The target is the type III secretion chaperone SycE, from an unclassified member of the Chlamydiota.

Target sequence: MTDRFQELLNELGPVFNLPLHLDKNNACAIQIDKHTIQLQLDTSQENLFLFTKLTEIPPGKFRENVLQEALIANSSPDPRPGIFAYLAASNHLVLFQRYPLSILNGERLGHLFGAFLELGNAWRKAIESGRPKPLPR

Starting binder, the first baseline: SRDSQLFFVLSPHPMRAEMVRELLDNTDFDRKRLKRSAEDIYAELQAQMKYKDMIENNPRLKKIFDYTERMLKDILRRLSQ

A model of the two together, with the target as the first chain:
Amino acid sequence: MTDRFQELLNELGPVFNLPLHLDKNNACAIQIDKHTIQLQLDTSQENLFLFTKLTEIPPGKFRENVLQEALIANSSPDPRPGIFAYLAASNHLVLFQRYPLSILNGERLGHLFGAFLELGNAWRKAIESGRPKPLPR
Amino acid sequence: SRDSQLFFVLSPHPMRAEMVRELLDNTDFDRKRLKRSAEDIYAELQAQMKYKDMIENNPRLKKIFDYTERMLKDILRRLSQ
């Protein structure tokens, strides 16, 4: 499974014009714009996890509005490129997702990663602009 | 580095729980949605008990698991009132 994960990274690397390699913890970090996205196998080595911190959330009523909208988004019946969470210790909105390795190849991972990043960017930009969620598309 | 993989898998659970707790503590947000979210997180956390030996033998993993479990039990108790 580690070999399969490295194969996926080799297929994904050209998308970012960078070679992608596992670190000592069998994880890979990809820096894109303001986001560091961490990719790692789960303990079973059957699933790939994606994780990123999106942004600090300005405190007060605004933060509570952001977290309400994030929880609502997590409950949507539509396909979800990621799941929102809150890291209280550093006051960050975070985004994560899990995919079975069995459904992945480089093309599919590239599409899923792109959707994950688009969602994260949309929410970071909204919050930076004083909105508790992205505008409707 | 299976310990590092399990740490990474476990770490979203307290962050999801903290989001629910923040809303429970500070808002009148939809109690049914908060309860369903906490129940889902709790079930997912308990599924990690298949790695109980790794969790019990690593203080960092045990700290995260116990903190998350305690927080979720408290959240669910409060939402049952």
């Amino acid at each position: 499974m580690t070999d399969r994960f490295q194969e996926l990274l080799n297929e994904l690397g050209p998308v970012f014009n960078l070679p992608l390699h596992l670190d000592k913890n069998n994880a890979c970090a990809i820096q894109i714009d303001k986001h560091t996205i961490q990719l790692q196998l789960d303990t079973s080595q059957e699933n790939l996890f994606l994780f990123t911190k999106l942004t600090e959330i300005p405190p007060g009523k605004f933060r509570e509005n952001v977290l309400q909208e994030a929880l609502i988004a997590n409950s949507s019946p539509d396909p979800r490129p990621g799941i929102f969470a809150y890291l209280a210790a550093s006051n960050h909105l975070v985004l994560f997702q899990r995919y079975p390795l069995s459904i992945l190849n480089g093309e599919r991972l590239g599409h899923l990663f792109g959707a994950f990043l688009e969602l994260g960017n949309a929410w970071r930009k909204a919050i930076e602009s004083g909105r508790p969620k992205p505008l409707p598309r | 580095s299976r310990d590092s993989q399990l740490f990474f898998v476990l770490s979203p659970h307290p962050m999801r729980a903290e989001m629910v707790r923040e809303l429970l503590d500070n808002t009148d947000f939809d109690r049914k949605r908060l309860k369903r979210s906490a129940e889902d997180i709790y079930a997912e956390l308990q599924a990690q008990m298949k790695y109980k030996d790794m969790i019990e033998n690593n203080p960092r993993l045990k700290k995260i698991f116990d903190y998350t479990e305690r927080m979720l039990k408290d959240i669910l108790r409060r939402l049952s009132q």

Every structure described here was modelled, and every judgement of binding was computed from those models; nothing was measured in the laboratory.

### Mutant 1: F8Y, M15R and F29Y

Two of these replacements fell in the binder's first helix and one in the loop after it. In the baseline, F8 lay against the target's Q38, Q40, F49 and F51. M15 sat among F51, Y86, L87 and V94, with a backbone-to-backbone hydrogen bond to Y86, and F29 covered Q68, L71 and I72.

With F8Y, M15R and F29Y, the binder was predicted to grip the target much worse, and the baseline stayed as it was. The model gave no trustworthy placement, so no new contacts can be described. A likely contributor was the charge that M15R brought to a largely nonpolar pocket, though the three replacements were not separated.

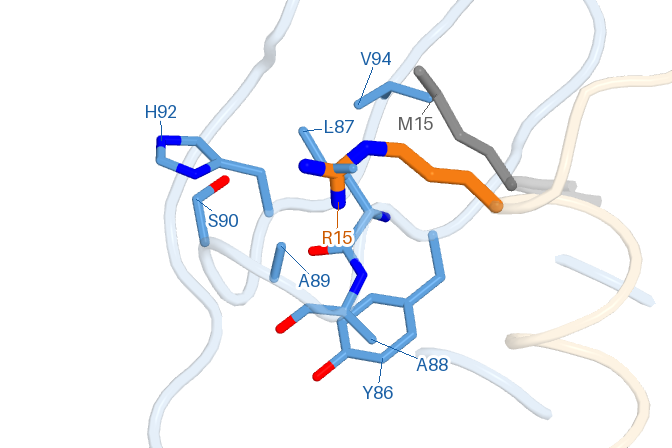
Close-up of M15R laid onto the earlier design's pose, with the old side chain gray, the new one orange and target residues, including Y86, L87 and V94, blue. Only one of the repeated predictions is pictured each time, with dashes for its possible hydrogen bonds; a bond that most other predictions lack is treated as absent in the text.

### Mutant 2: Q5K, E18F and T27I

Q5, near the start of helix 1, touched the target's Q40 and D42. E18, further along the helix, rested on A88 and hydrogen-bonded to its backbone. T27, in the following loop, lay against E64.

With Q5K, E18F and T27I applied, binding was presumably reduced, and by a large margin; the baseline was kept. The binder settled in a different pose, in which K5 and F18 held no lasting contact and I27 met Y86. Because the whole pose moved, the loss cannot be traced to any one side chain.

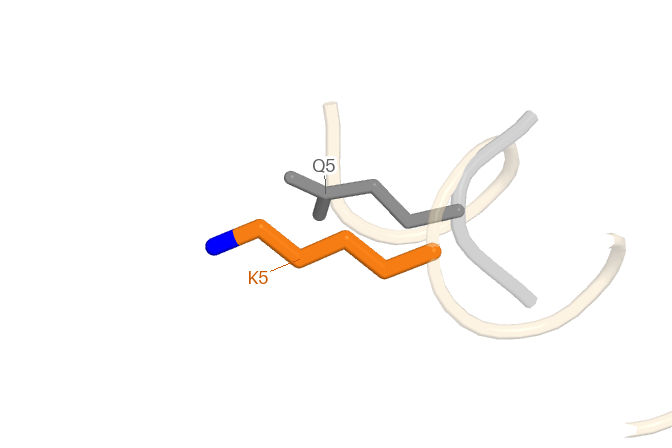
Close-up of Q5K, with the old binder laid onto the new pose; no target residue lies close enough to be drawn.

### Mutant 3: Q5D and T27I

This mutant paired the same loop replacement, T27I, with an acidic residue at position 5. The baseline's Q5 touched the target's Q40 and D42, and its T27 touched E64.

For the Q5D and T27I variant, the interface was predicted to bind far worse, and the baseline was unchanged. The pose was too uncertain for its contacts to be read. One plausible factor was repulsion between D5 and the target's D42, both negatively charged, but T27I may have contributed.

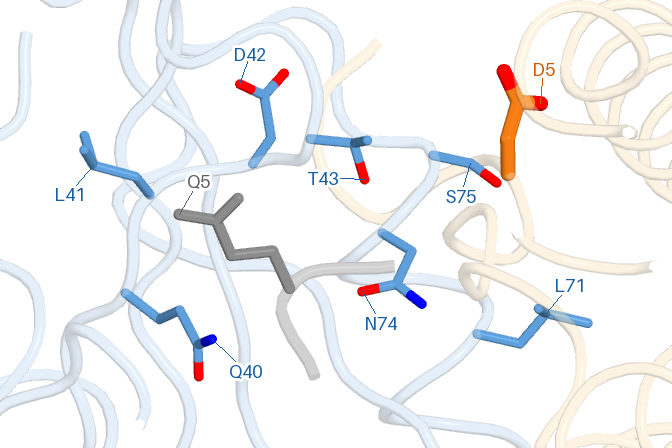
Close-up of Q5D laid onto the earlier design's pose, with target residues including Q40, D42 and T43.

### Mutant 4: E18M and R33M

E18 hydrogen-bonded to the backbone of the target's A88 and rested on that residue. R33, in the binder's second helix, lay against L71 and hydrogen-bonded to S75.

The model estimated that E18M and R33M together diminished binding, and neither was carried forward. M18 still touched A88, and M33 touched I72 and S75. Elsewhere, Q5 lost D42 and E22 drew away from E64, while M19 gained A70. The likely cost was polar: methionine could replace neither side chain's hydrogen bond.

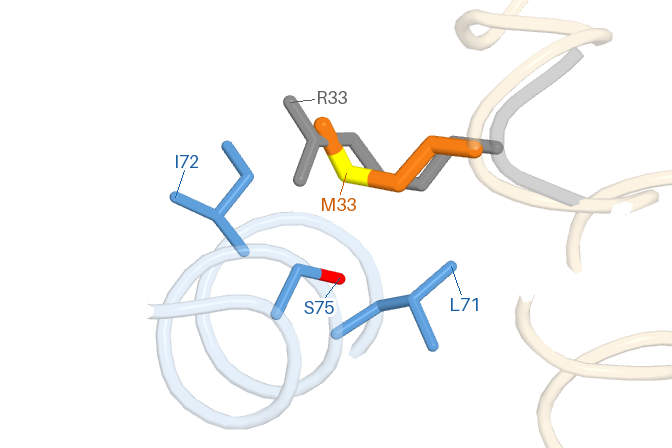
Close-up of R33M beside the target's L71, I72 and S75.

### Mutant 5: M15L

This single replacement returned to the middle of helix 1, where M15 sat among the target's F51, Y86, L87 and V94 and its backbone paired with that of Y86.

The M15L mutant was predicted to be a looser binder than the baseline, which therefore stood. L15 kept the backbone hydrogen bond and the contacts with F51, Y86 and L87, but not the one with V94. E22 gained Y86 and R33 gained I72, without making up the difference. Leucine is nonpolar too, so the lost V94 contact is the likelier explanation.

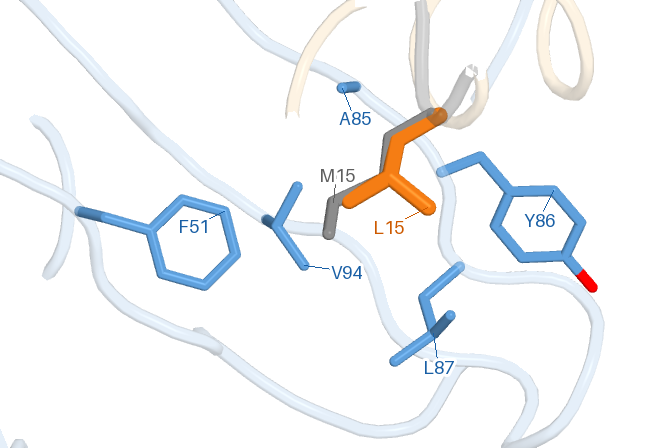
Close-up of M15L among the target's F51, Y86, L87 and V94.

### Mutant 6: R16V

R16, next along helix 1, lay against a single target residue, the aromatic F96.

Relative to the baseline, R16V was predicted to make the interaction much weaker, and R16 was retained. V16 still touched F96, but the neighbourhood changed: Q5 lost D42, L6 lost its backbone hydrogen bond to T43, and F8 lost F49. R33 gained I72 and Y51 gained S44. The damage appeared to come mostly from these shifts, since the contact at position 16 itself survived.

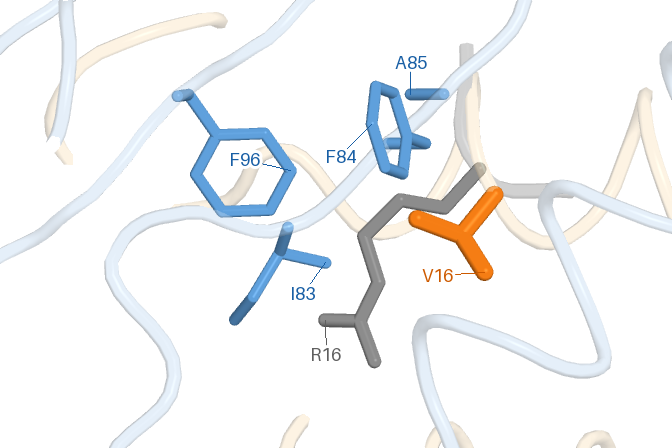
Close-up of R16V near the target's I83, F84, A85 and F96.

### Mutant 7: E18Y

E18 was replaced again, this time alone. In the baseline it rested on the target's A88 and hydrogen-bonded to that residue's backbone.

With E18Y, the binder was predicted to grip the target worse, so E18 remained. Y18 touched both Y86 and A88 but no longer made the hydrogen bond. M15 also lost V94, and the salt bridge between E22 and the target's R63 disappeared, while R33 gained I72. The extra aromatic contact probably did not repay the lost polar ones.

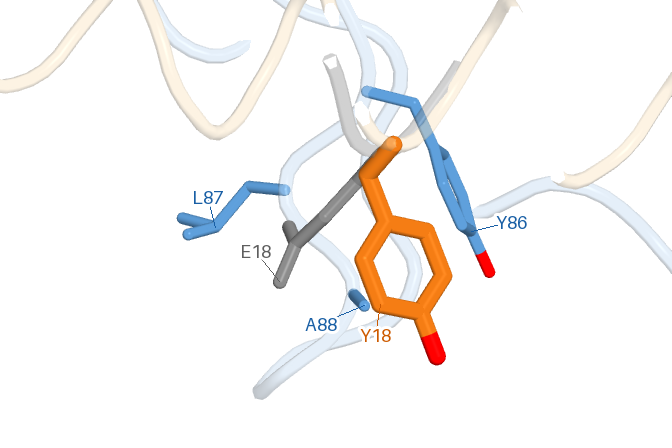
Close-up of E18Y beside the target's Y86, L87 and A88.

### Mutant 8: S1R, Q5R and F29W

S1, in the loop before helix 1, only skimmed the target's N25. Q5 touched Q40 and D42, and F29 covered Q68, L71 and I72.

With S1R, Q5R and F29W applied, binding was presumably reduced, and the baseline carried on unaltered. R1 found no lasting partner. R5 lay against Q40, its backbone hydrogen-bonding to the same residue, but the contact with D42 was gone. W29 covered the same three residues as F29. These contacts do not say which replacement was responsible.

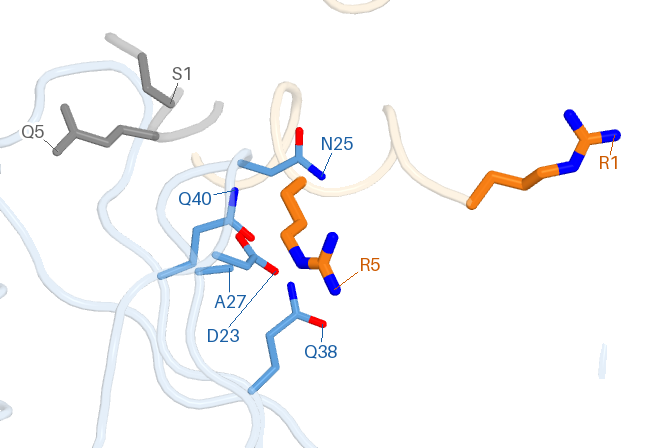
Close-up of Q5R and S1R, with the old binder laid onto the new pose and target residues including N25, Q38 and Q40.

### Mutant 9: M19L, E22Y and Q46M

M19, in helix 1, touched the target's L67, L71, F84, A85 and Y86. One turn on, E22 formed a salt bridge with R63 and lay against E64 and L67, its negative charge close to that of E64. Q46, in helix 2, had no lasting contact.

For the M19L, E22Y and Q46M variant, the interface was predicted to bind better, and all three replacements entered the baseline. L19 kept L67, L71 and Y86, while Y22 lay against R63, E64 and L67. M46 still touched nothing. Q5 gained T43 and N26 lost E64. Removing the like charge beside E64 may have helped, but the three effects were not separated.

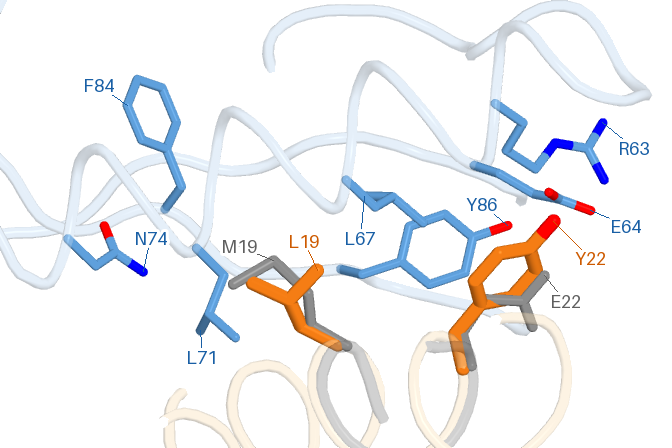
Close-up of M19L and E22Y near the target's R63, E64, L67, L71 and Y86.

### Mutant 10: P12Q and R16L

Both replacements were in helix 1, at residues that each touched the target's F96 in the baseline.

The model estimated that P12Q and R16L together boosted binding, and both were carried forward. Q12 still touched F96, while L16 touched A85 as well as F96. Nearby, Q5 formed a hydrogen bond with Q45 but lost T43, and E18 gained contact with A88. A nonpolar leucine plausibly suited A85 and F96 better than a charged arginine, although P12Q was not tested apart from it.

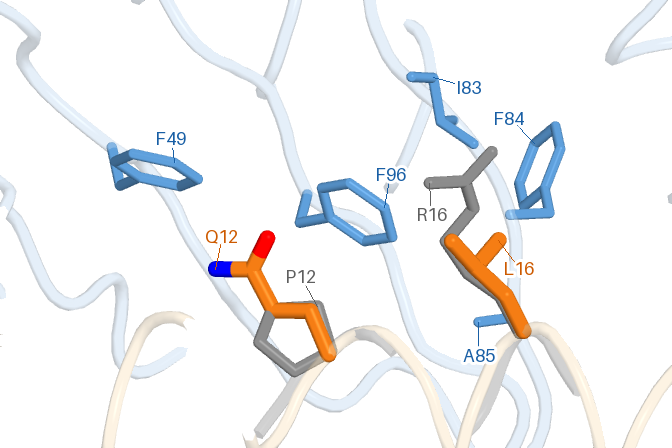
Close-up of R16L and P12Q around the target's F49, A85 and F96.

### Mutant 11: M15I, L16Y and R33D

M15 still occupied the pocket of F51, Y86, L87 and V94, and the newly added L16 touched the target's A85 and F96. In helix 2, R33 now came only marginally close to I72 and S75.

The mutant with M15I, L16Y and R33D was predicted to be a far looser binder than the baseline, which was left alone. No dependable pose emerged, so the new contacts are unknown. With three positions changed at once, the cause cannot be assigned.

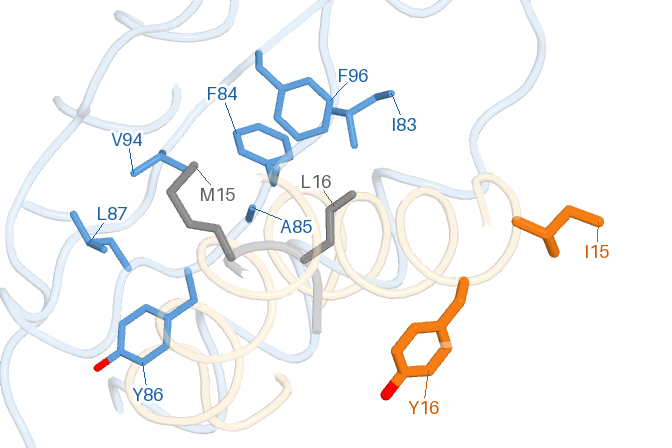
Close-up of M15I and L16Y laid onto the earlier design's pose, with target residues including A85, Y86, L87 and F96.

### Mutant 12: Q12E and L34F

Q12, in helix 1, touched the target's F96. L34, in helix 2, came only loosely near L71.

Relative to the baseline, Q12E and L34F were predicted to make the interaction much weaker, and both were dropped. E12 touched F49 and F96 and formed a salt bridge with the target's R98, and F34 lay against L71. N26 regained E64, but Q5 lost its hydrogen bond to Q45, V9 lost F49 and E18 lost its packing against A88. A negative charge beside two phenylalanines was probably a poor fit despite the salt bridge, though L34F may share the blame.

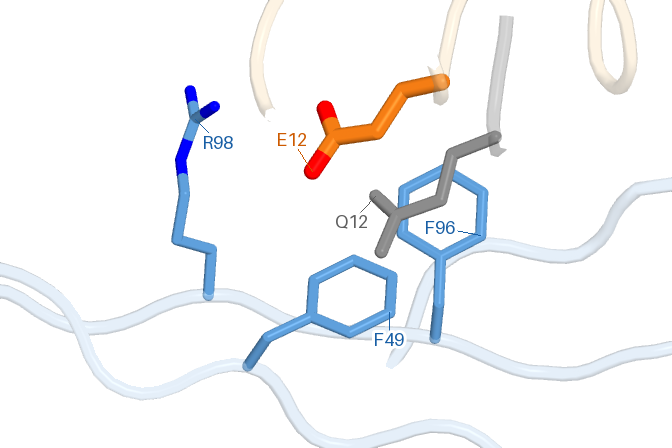
Close-up of Q12E beside the target's F49, F96 and R98.

### Mutant 13: L6Y, Y22M and R33Q

L6, early in helix 1, made a backbone hydrogen bond to the target's T43. Y22 lay against R63, E64 and L67, and R33 sat at the margin near I72 and S75.

With L6Y, Y22M and R33Q, the binder was predicted to grip the target much worse, and the baseline was kept. Y6 lay against T43 without the backbone hydrogen bond, M22 touched R63, L67 and Y86, and Q33 hydrogen-bonded to S75. S4, Q5 and N26 also gained contacts. So many gains do not explain so large a predicted loss.

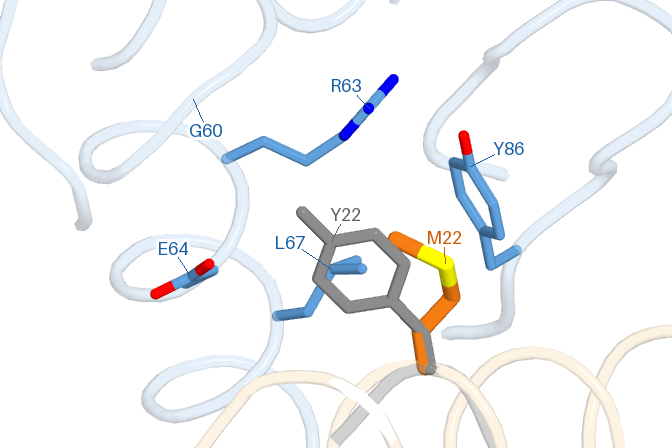
Close-up of Y22M near the target's R63, E64, L67 and Y86.

### Mutant 14: E18Q

E18 was replaced alone once more. Its side chain hydrogen-bonded to the backbone of the target's A88 and rested on the same residue.

With E18Q applied, binding was presumably maintained, and the baseline kept E18. Q18 preserved the hydrogen bond and the contact with A88, and also touched Y86. The hydrogen bond probably mattered more here than the negative charge.

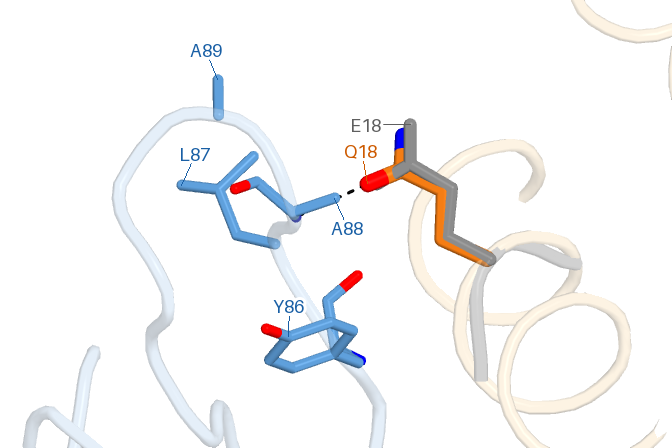
Close-up of E18Q beside the target's Y86, L87 and A88.

### Mutant 15: Q12I

Position 12 was revisited with a single replacement. The baseline's Q12 touched the target's F96.

For the Q12I variant, the interface was predicted to bind better, and I12 joined the baseline. It touched F51 as well as F96. A nonpolar side chain probably suited these two phenylalanines better than a polar one.

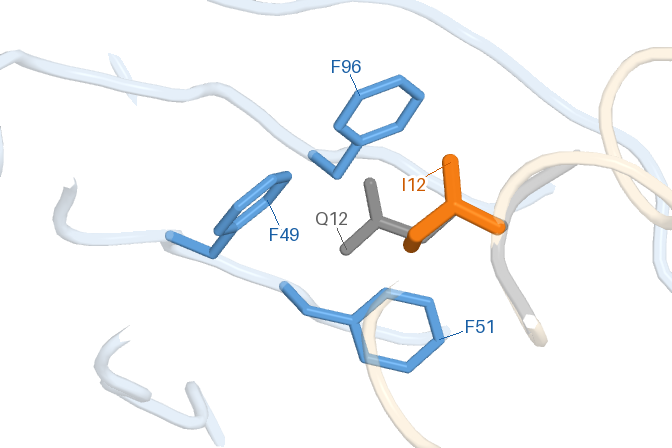
Close-up of Q12I among the target's F49, F51 and F96.

### Mutant 16: S1A

S1, in the loop before helix 1, came only faintly near the target's K24 and N26.

The model estimated that S1A did not change binding, and S1 was retained. A1 was just as loosely placed, near K24 and N25. Q5 gained contacts with L41, D42 and T43, while L19 lost Y86. Neither small side chain held the target firmly, which fits the level result.

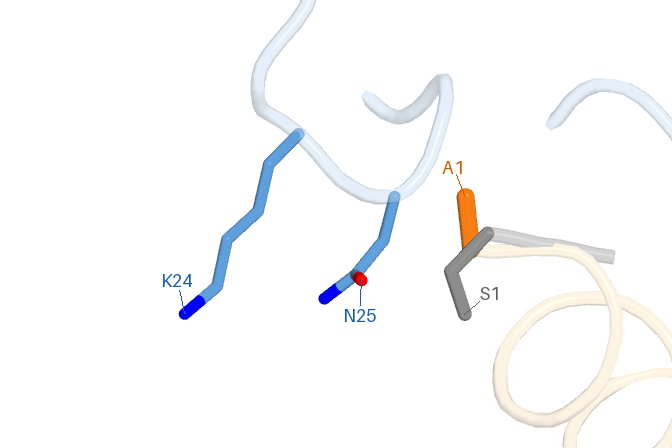
Close-up of S1A near the target's K24 and N25.

### Final design

The best design was the baseline reached with Q12I. It differed from the start by P12I, R16L, M19L, E22Y and Q46M, and was predicted to bind far better than the starting binder.

Final binder: SRDSQLFFVLSIHPMLAELVRYLLDNTDFDRKRLKRSAEDIYAELMAQMKYKDMIENNPRLKKIFDYTERMLKDILRRLSQ

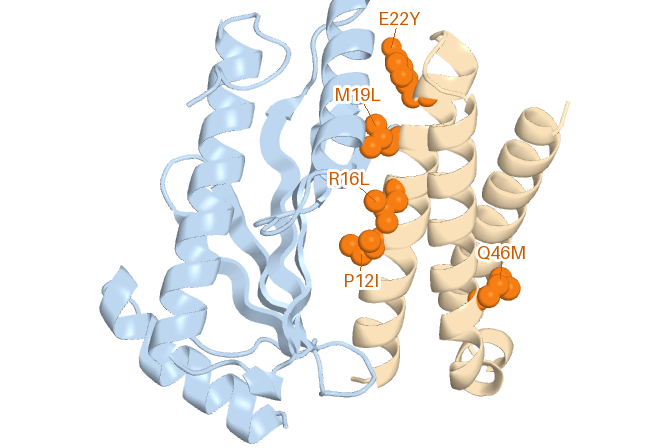
The whole final complex, with the target pale blue, the binder pale orange and the side chains that differ from the start shown as orange spheres.

### What this target wants from a binder

The predictions favored a first helix that set nonpolar side chains against the target's strands. Position 12 was the clearest case: isoleucine beside F51 and F96 outdid glutamine, and glutamate fell far behind in a paired mutant. At position 15, methionine was preferred to leucine, and arginine and isoleucine appeared only in failing combinations. At position 16, leucine belonged to a successful pair, whereas valine alone cost a great deal.

Position 18 needed a side chain able to hydrogen-bond to the backbone of A88. Glutamate and glutamine served equally; tyrosine did not, and methionine and phenylalanine occurred only in weaker combinations. Leucine at 19 and tyrosine at 22, near L67, improved the prediction together with Q46M, so their separate worth is unknown.

Q5, L6, F8 and F29 also supported the final interface. Every mutant that altered them was predicted to be weaker, but always with other changes present, so keeping them is the cautious choice. Position 1 appeared free to vary between serine and alanine. The main things to avoid were charge facing the phenylalanines, loss of the hydrogen bond at A88, and trust in contact counts alone, since several mutants gained contacts and still fell behind.